Antibody mutations at the surface of a Ralstonia ferredoxin

A phenylalanine on a beta strand, with acidic residues nearby and histidine-bearing loops alongside, is the landmark of this site. The target is the ferredoxin component of the naphthalene 1,2-dioxygenase/salicylate 5-hydroxylase systems of Ralstonia sp., and the binder is an antibody Fv.

Target sequence: MTQNWIDAACLDDIPEGDVVGVKVNGKEIALYEVEGEIYATDNLCTHGAARMSDGFLEGREIECPLHQGRFDVCTGKALCTPLTKDIKTYPVKIENMRVMLKME

Starting binder: VH: EVQLVQSGAEVKKPGSSVKVSCKASGGSSKYYIDSWVRQAPGQGLEWMGGIISALGIINYAQKFQGRVTITADESTSTAYMELSSLRSEDTAVYYCARVERGFGKDEISWGQGTLVTVSS VL: NFMLTQPHSVSESPGKTVTISCTRSSGDIRDNFVYWYQQRPGSAPTTVIYRNDKRPSGVPDRFSGSIDSSSNSASLTISGLKTEDEADYYCQSLDSDLEHDVFGGGTKLTVL

Structure prediction before any mutation:
């Protein structure tokens, strides 16, 4: 068990099949609901200032609203050109209806 | 579909400025890119600069740096391009273009063009 | 800064296929999406290809786009050429950050 699990959000605040941005320890994080599971990435796009929480989630793929790069939200892997840099993901667990992130 | 309507043709003297407007209607995207592109008679398309209003990003082609100013008024859905210190070589048709983002798709619209004639 | 080089002109007969190249002088063609525009005399450009290889609604499927990383180029291919395809064609490397957005010099397509 890591000691760096941090409370990020209420589970009920995460819309089904969608993405929301939260701030955790001063860092912007995107939270995704995909088929009953919650995933987390950095909220800022790897190529600029656009936020993934303003992007387009379809299945487990998030598309940056500006650069049109796509990431697998489960792995953070960049899925197409011109986007080549993976986005950072965070381990997630649910405790007592709270979304917990592992940071640091 | 986005429709872009530009201001009318202008005749200007050397050393003056021109400000061209581009009014958008029908768009629904949160993020869009407005670009300004000109075409001198018998010449190709030349990018002048652009604006991403939602992010406050504005950039200009090096050739026009210091002479071009691009702005937007989101309340009226209108972008503007102002070119100063006009010379005869600035005689061209000036276009605005908008790229609206969607999942896997772009909607790209071009304005009708604005002829700017610079003559003494 | 980089340039996009297109042939000045191409010609071909109706029913045949033409390919218009767009070669990037430095950096990688894959760094930005490539867009293709058709322009008839006296008219504003219209988009025939977006995001390298996608067609807007209403553009016939005989228009296609591709990227070739080995030659550092993009291509517009028009099959089944029709006389109405006679126009100027421009490629653009569209920079979503607006730092360096570039148009090719244009290609005049003649359909004989």
């Amino acid at each position: 068990m890591t000691q760096n699990w941090i409370d990020a959000a209420c589970l009920d605040d995460i819309p089904e099949g969608d993405v929301v941005g939260v701030k955790v320890n001063g860092k912007e994080i995107a939270l995704y609901e995909v088929e009953g599971e919650i995933y987390a990435t950095d909220n800022l796009c790897t190529h600029g200032a656009a936020r993934m929480s303003d992007g387009f989630l379809e299945g487990r793929e998030i598309e940056c609203p500006l650069h049109q790069g796509r990431f697998d939200v489960c792995t953070g892997k960049a899925l197409c050109t011109p986007l080549t840099k993976d986005i950072k993901t965070y381990p997630v667990k649910i405790e007592n209806m709270r979304v917990m992130l592992k940071m640091e | 579909e986005v429709q872009l309507v530009q201001s009318g043709a202008e005749v200007k003297k050397p050393g003056s400025s021109v400000k061209v407007s581009c009014k958008a209607s029908g768009g629904s995207s949160k993020y869009y890119i407005d670009s300004w592109v000109r075409q001198a008679p018998g010449q190709g398309l030349e990018w002048m600069g652009g604006i991403i209003s939602a992010l406050g990003i504005i950039n200009y082609a090096q050739k026009f740096q210091g002479r071009v100013t691009i702005t937007a008024d989101e309340s009226t859905s209108t972008a503007y391009m102002e070119l100063s210190s006009l010379r005869s070589e600035d005689t061209a048709v000036y276009y605005c273009a908008r790229v609206e983002r969607g999942f896997g798709k772009d909607e790209i619209s071009w304005g009708q063009g604005t002829l700017v004639t610079v003559s003494s | 800064n980089f340039m996009l080089t297109q042939p000045h002109s191409v010609s071909e007969s109706p029913g045949k296929t033409v390919t218009i190249s767009c070669t990037r002088s430095s950096g990688d063609i894959r760094d930005n999406f490539v867009y293709w525009y058709q322009q008839r005399p006296g008219s504003a450009p219209t988009t025939v290809i977006y995001r390298n290889d996608k067609r807007p609604s209403g553009v016939p499927d005989r228009f296609s786009g591709s990227i070739d990383s080995s030659s550092n180029s993009a291509s517009l291919t028009i099959s089944g050429l029709k006389t109405e395809d006679e126009a100027d064609y421009y490629c653009q490397s569209l920079d979503s950050d607006l730092e360096h957005d570039v148009f090719g010099g244009g290609t005049k397509l003649t359909v004989l």

All structures and outcomes here are predicted by a model, not measured. Numbering runs sequentially along each chain. Binder residues are marked heavy or light, and unmarked residues belong to the target. Each variant is made from, and compared with, the incumbent, the best design so far.

1. Q: Does heavy D106S strengthen binding to the target? A: No, predicted binding stays about the same, and the incumbent remains. The CDR-H3 aspartate hydrogen-bonds to Q68, whereas serine finds no lasting partner. Heavy K30 also loses its salt bridge to D54, while heavy Y31 reaches F56. The lost bonds appear dispensable or compensated.

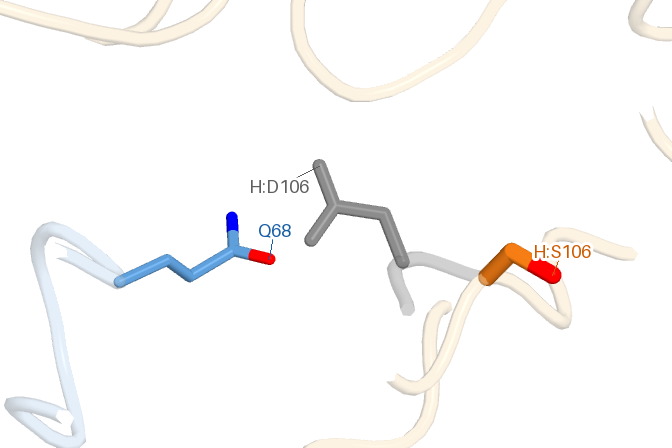
Heavy D106S beside Q68, with the old side chain gray, the new one orange and target residues blue. These views use one predicted model apiece and draw its polar contacts as dashes; the text goes by what most predictions agree on, which may be fewer bonds.

2. Q: Does heavy Y31I reduce affinity? A: No, predicted affinity rises greatly, and this variant becomes the incumbent. The CDR-H1 tyrosine lies against A50, D54 and P65, hydrogen-bonding to D54. Isoleucine instead rests on F56 and P65, a nonpolar patch that may suit its compact hydrocarbon side chain. Heavy K30 trades its D54 salt bridge for a hydrogen bond to the G55 backbone, and light R30 engages L83.

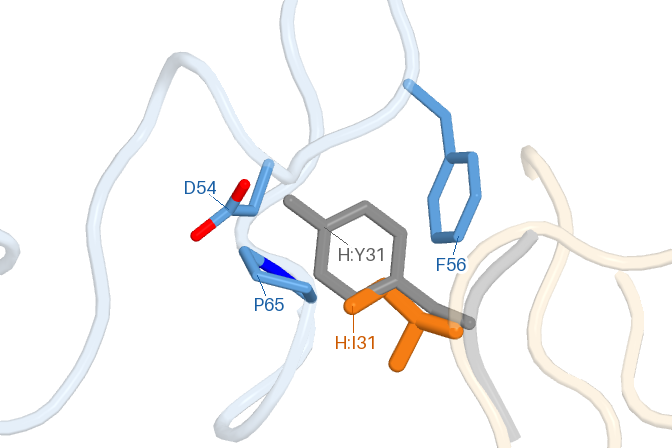
Heavy Y31I near D54, F56 and P65, with the old binder overlaid on the new pose.

3. Q: Any binding penalty from light D31G? A: None predicted, and no bonus either, so the incumbent stays. The CDR-L1 aspartate only grazes H67, P82 and L83, so removing it probably costs little. Glycine's backbone bonds to H67 without evident benefit.

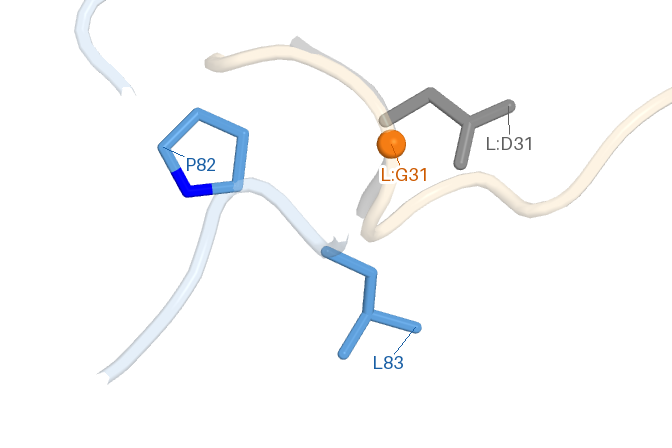
Light D31G near P82 and L83.

4. Q: Is the effect of light F33Y on affinity positive, negative or null? A: Essentially null in the prediction, and it is not kept. Either ring in CDR-L1 sits against Q68, T81 and P82. Tyrosine adds a hydrogen bond to the T81 backbone, which may merely repay the cost of taking its hydroxyl out of water.

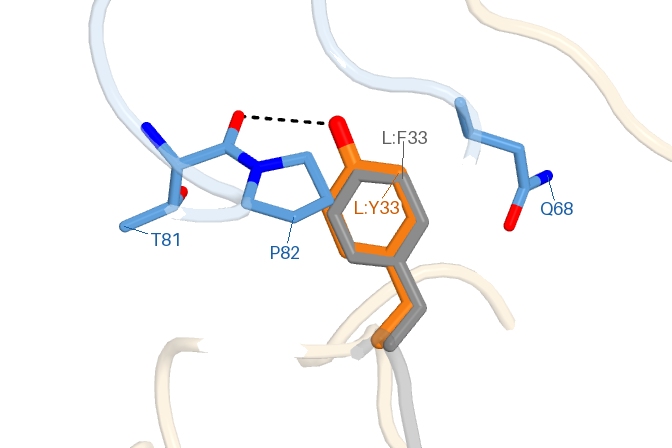
Light F33Y with Q68, T81 and P82.

5. Q: Could heavy I31K, L55F and G102Y with light F33Y weaken the interaction? A: Yes, the prediction is weaker, and the incumbent holds. Heavy K31 retains F56 and reaches D54 and G55, but gives up P65. Heavy F55 still meets D54, heavy Y102 remains peripheral, and light Y33 repeats its T81 bond. A charge on the nonpolar patch is a plausible cause, though not an isolated one.

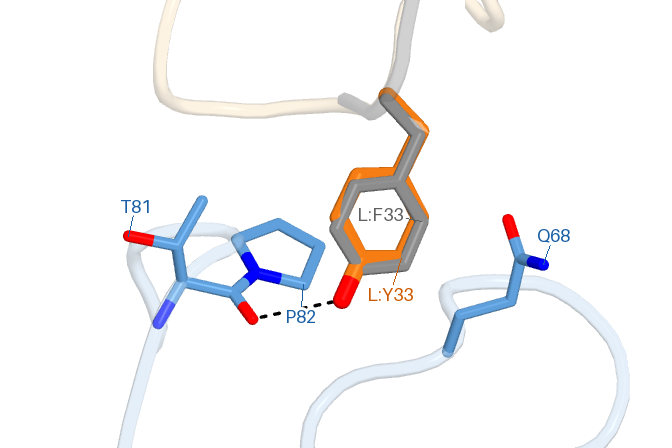
Light F33Y in this combination, with Q68, T81 and P82.

6. Q: Do heavy R101W and G102N with light D31I and L94F leave affinity intact? A: No, predicted affinity drops sharply, and the variant is discarded. No reliable pose emerges, so the new contacts are unknown. Heavy R101 in CDR-H3 normally lies against F56 and Q68, while the other replaced residues only skim the target, making it a reasonable suspect.

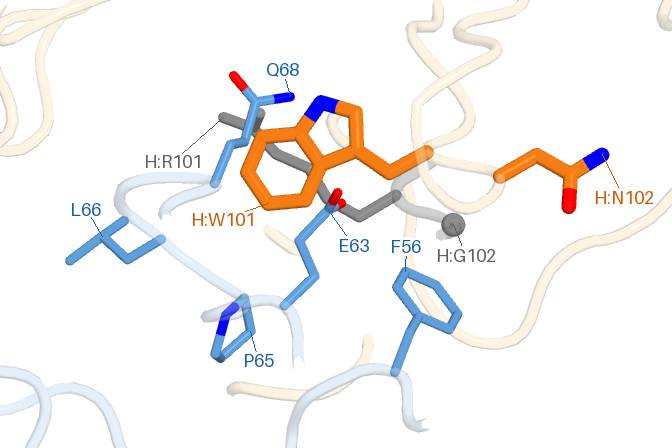
Heavy R101W and G102N with F56, E63, P65, L66 and Q68.

7. Q: Do heavy S53P, L55F and F103D with light E99L strengthen binding? A: No, modelled binding gets far weaker, and none is kept. Heavy F103 in CDR-H3 spans F56, E58, E61, E63 and R70. Aspartate only brushes F56 and may be repelled by the glutamates. The pose shifts, breaking hydrogen bonds to E63 and Q68. Heavy P53 stays off the target, and broader packing by heavy F55 and light L99 does not rescue the combination.

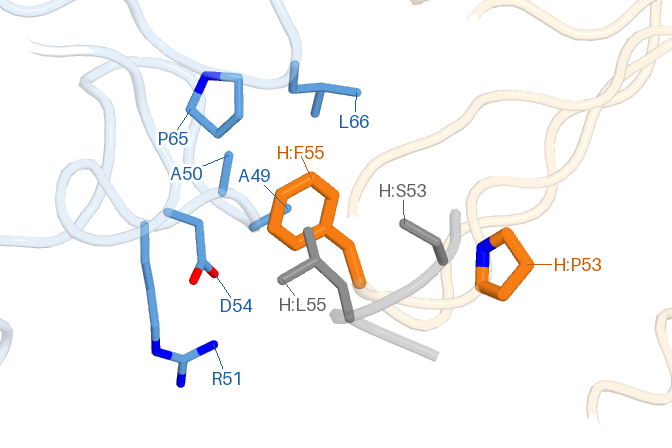
Heavy L55F and S53P with target residues A49, A50, R51, D54, P65 and L66.

8. Q: Do heavy R101F and light D97L reduce affinity? A: Yes, predicted affinity decreases, so the incumbent stands. Heavy F101 keeps F56 but exchanges Q68 for L66 and H67, while light L97 meets A49. The binder shifts, losing hydrogen bonds to Q68 and the L83 backbone. Arginine's flexible stem and polar tip may suit F56 and Q68 better than either aromatic replacement.

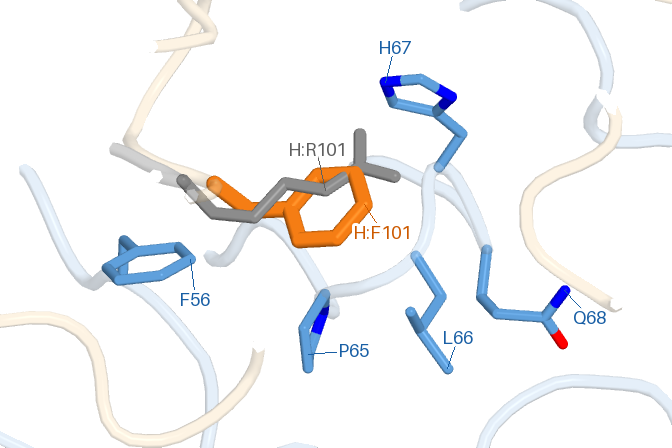
Heavy R101F among F56, P65, L66, H67 and Q68.

9. Q: Any binding penalty from heavy L55R with light D31Y, F33Y and Y35L? A: Yes, a predicted penalty, and the set is dropped. In CDR-H2, heavy R55 leaves D54 and approaches target R51, pairing positive charges. Light L35 loses the tyrosine's hydrogen bond to Q68. Either change could outweigh the contacts that light Y31 makes with H47 and L83, and light Y33 with T81.

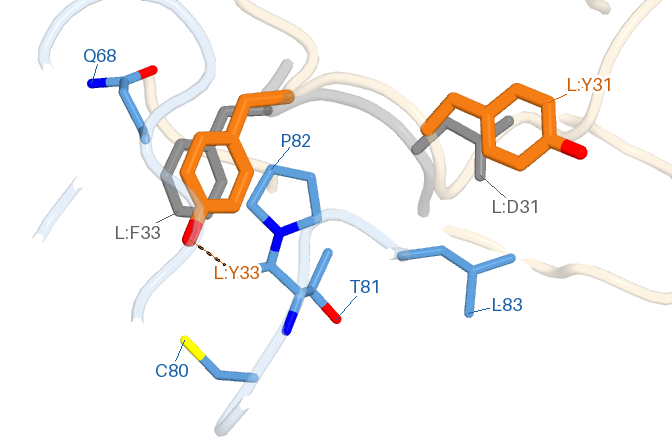
Light F33Y and D31Y with Q68, C80, T81, P82 and L83.

10. Q: Is the effect of heavy G104Y positive, negative or null? A: Negative for predicted affinity, so glycine stays. The CDR-H3 backbone still bonds to E63, and tyrosine adds packing against R70. Heavy K30 loses its G55 bond, but that also happens harmlessly in variant 3. The contacts do not explain the decline; perhaps the loop needs glycine's conformational freedom.

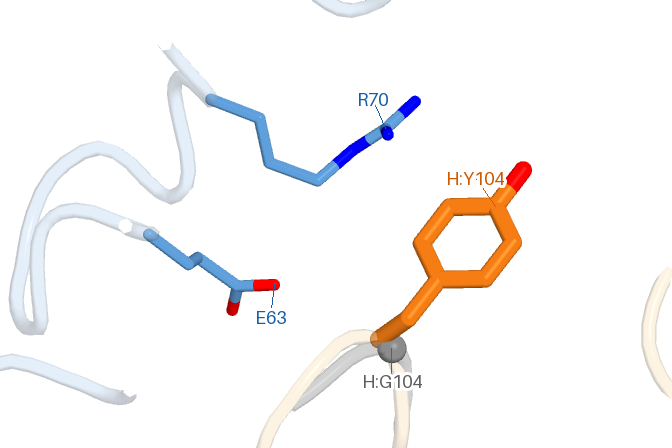
Heavy G104Y beside E63 and R70.

11. Q: Could heavy K30R and V99I with light P56A and H100Q weaken the interaction? A: Unlikely; they are predicted to strengthen it, and all enter the incumbent. Heavy K30 lies against D54 and F56 and bonds to the G55 backbone, whereas arginine bonds to the backbones of both D54 and G55. The other mutated positions make no stable target contact, although light E99 now engages H67. Arginine's branched hydrogen-bond donor may help, but indirect effects cannot be excluded.

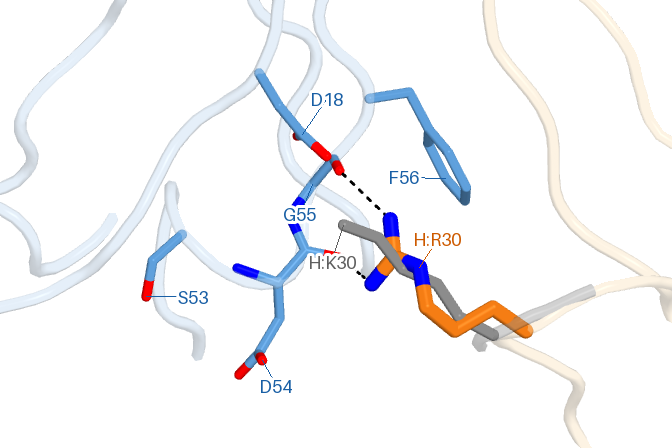
Heavy K30R with target residues D18, S53, D54, G55 and F56.

12. Q: Do light D31V and S96Q leave affinity unchanged? A: Not quite; predicted affinity increases slightly, and both are carried forward. Glancing contacts become packing, with valine against L83 and the CDR-L3 glutamine against H67, although heavy I31 loses P65. Either mutation could supply the small gain.

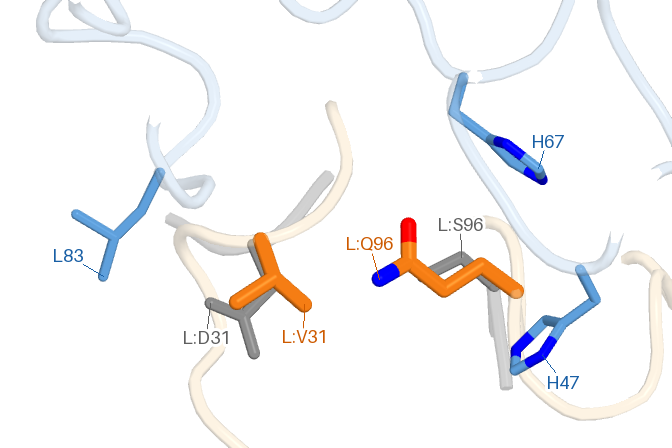
Light S96Q and D31V with H47, H67 and L83.

13. Q: Does heavy S53P with light V31G, Q96S and E99D strengthen binding? A: No, computed binding stays about the same, and the incumbent remains. Light G31 gives up packing against L83, light S96 turns from H67 to H47, and light D99 preserves the hydrogen bond to H67. Heavy P53 remains out of contact, while heavy I31 regains P65. These exchanges may cancel.

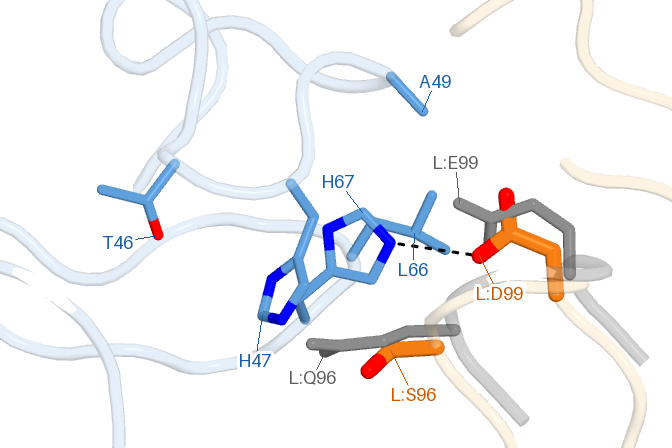
Light E99D and Q96S with T46, H47, A49, L66 and H67.

14. Q: Does light V31Y reduce affinity? A: No, predicted affinity seems steady, and valine is retained. Both side chains lean on L83, while light Q96 swaps H67 packing for a hydrogen bond to H47. Extra bulk apparently offers little at this tolerant position.

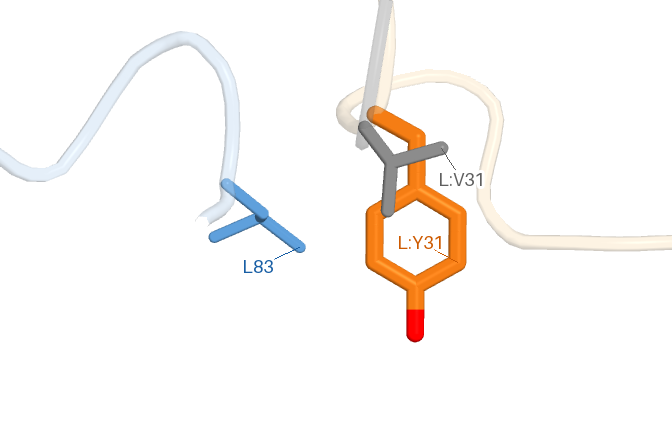
Light V31Y beside L83.

15. Q: Any binding penalty from heavy R30K and F103D? A: Yes, a large predicted penalty, and the incumbent holds. The model cannot place this variant reliably. Lysine is compatible with earlier incumbents, so suspicion falls on replacing the ring of heavy F103 with a negative charge beside E58, E61 and E63. Variant 7 agrees, though neither isolates that mutation.

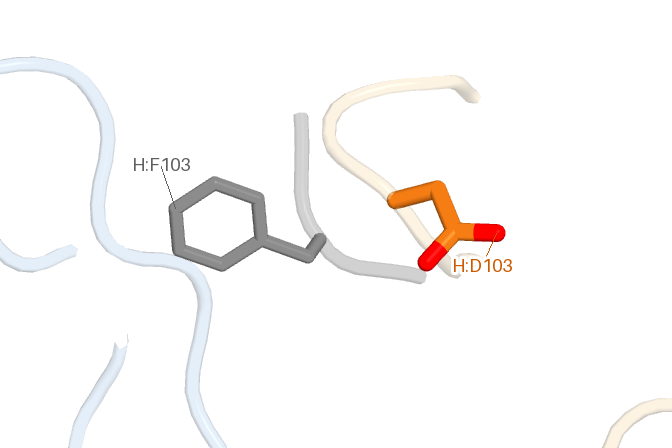
Heavy F103D, with the old binder overlaid on the new pose and no target residue near enough to draw.

The best design overall is variant 12, which has a confidently modelled interface and far better predicted binding than the start. It carries heavy K30R, Y31I and V99I with light D31V, P56A, S96Q and H100Q.

Final binder: VH: EVQLVQSGAEVKKPGSSVKVSCKASGGSSRIYIDSWVRQAPGQGLEWMGGIISALGIINYAQKFQGRVTITADESTSTAYMELSSLRSEDTAVYYCARIERGFGKDEISWGQGTLVTVSS VL: NFMLTQPHSVSESPGKTVTISCTRSSGDIRVNFVYWYQQRPGSAPTTVIYRNDKRASGVPDRFSGSIDSSSNSASLTISGLKTEDEADYYCQSLDQDLEQDVFGGGTKLTVL

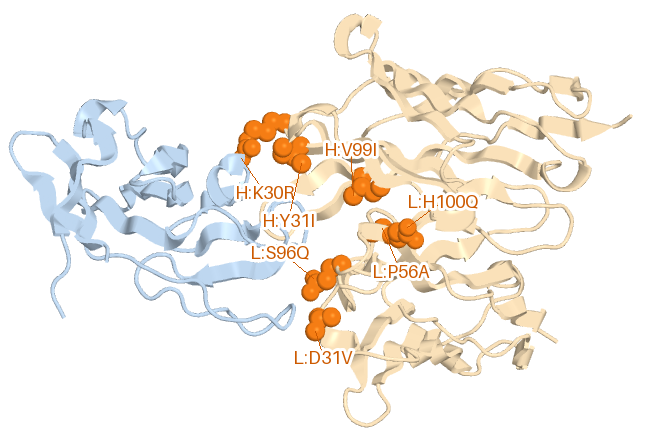
The whole final complex, with the target pale blue, the binder pale orange and side chains that differ from the start as orange spheres.

Against this target, the predictions favor a heavy chain gathered around F56. The clearest preference is for compact, nonpolar isoleucine at heavy 31. Combined mutations also point to phenylalanine at heavy 103, arginine at heavy 101 across F56 and Q68, and arginine at heavy 30 against the D54 and G55 backbones. Glycine is preferred to tyrosine at heavy 104.

The light chain covers the neighbouring surface, with either phenylalanine or tyrosine at light 33, a tyrosine at light 35 bonding to Q68, and polar side chains at light 96 and 99 near the histidines. Light 31 tolerates a range of sizes. On the less certain evidence of combinations, the predictions favor avoiding a negative charge at heavy 103, positive charges at heavy 31 or 55, aromatic rings at heavy 101, and loss of the hydrogen bond from light 35.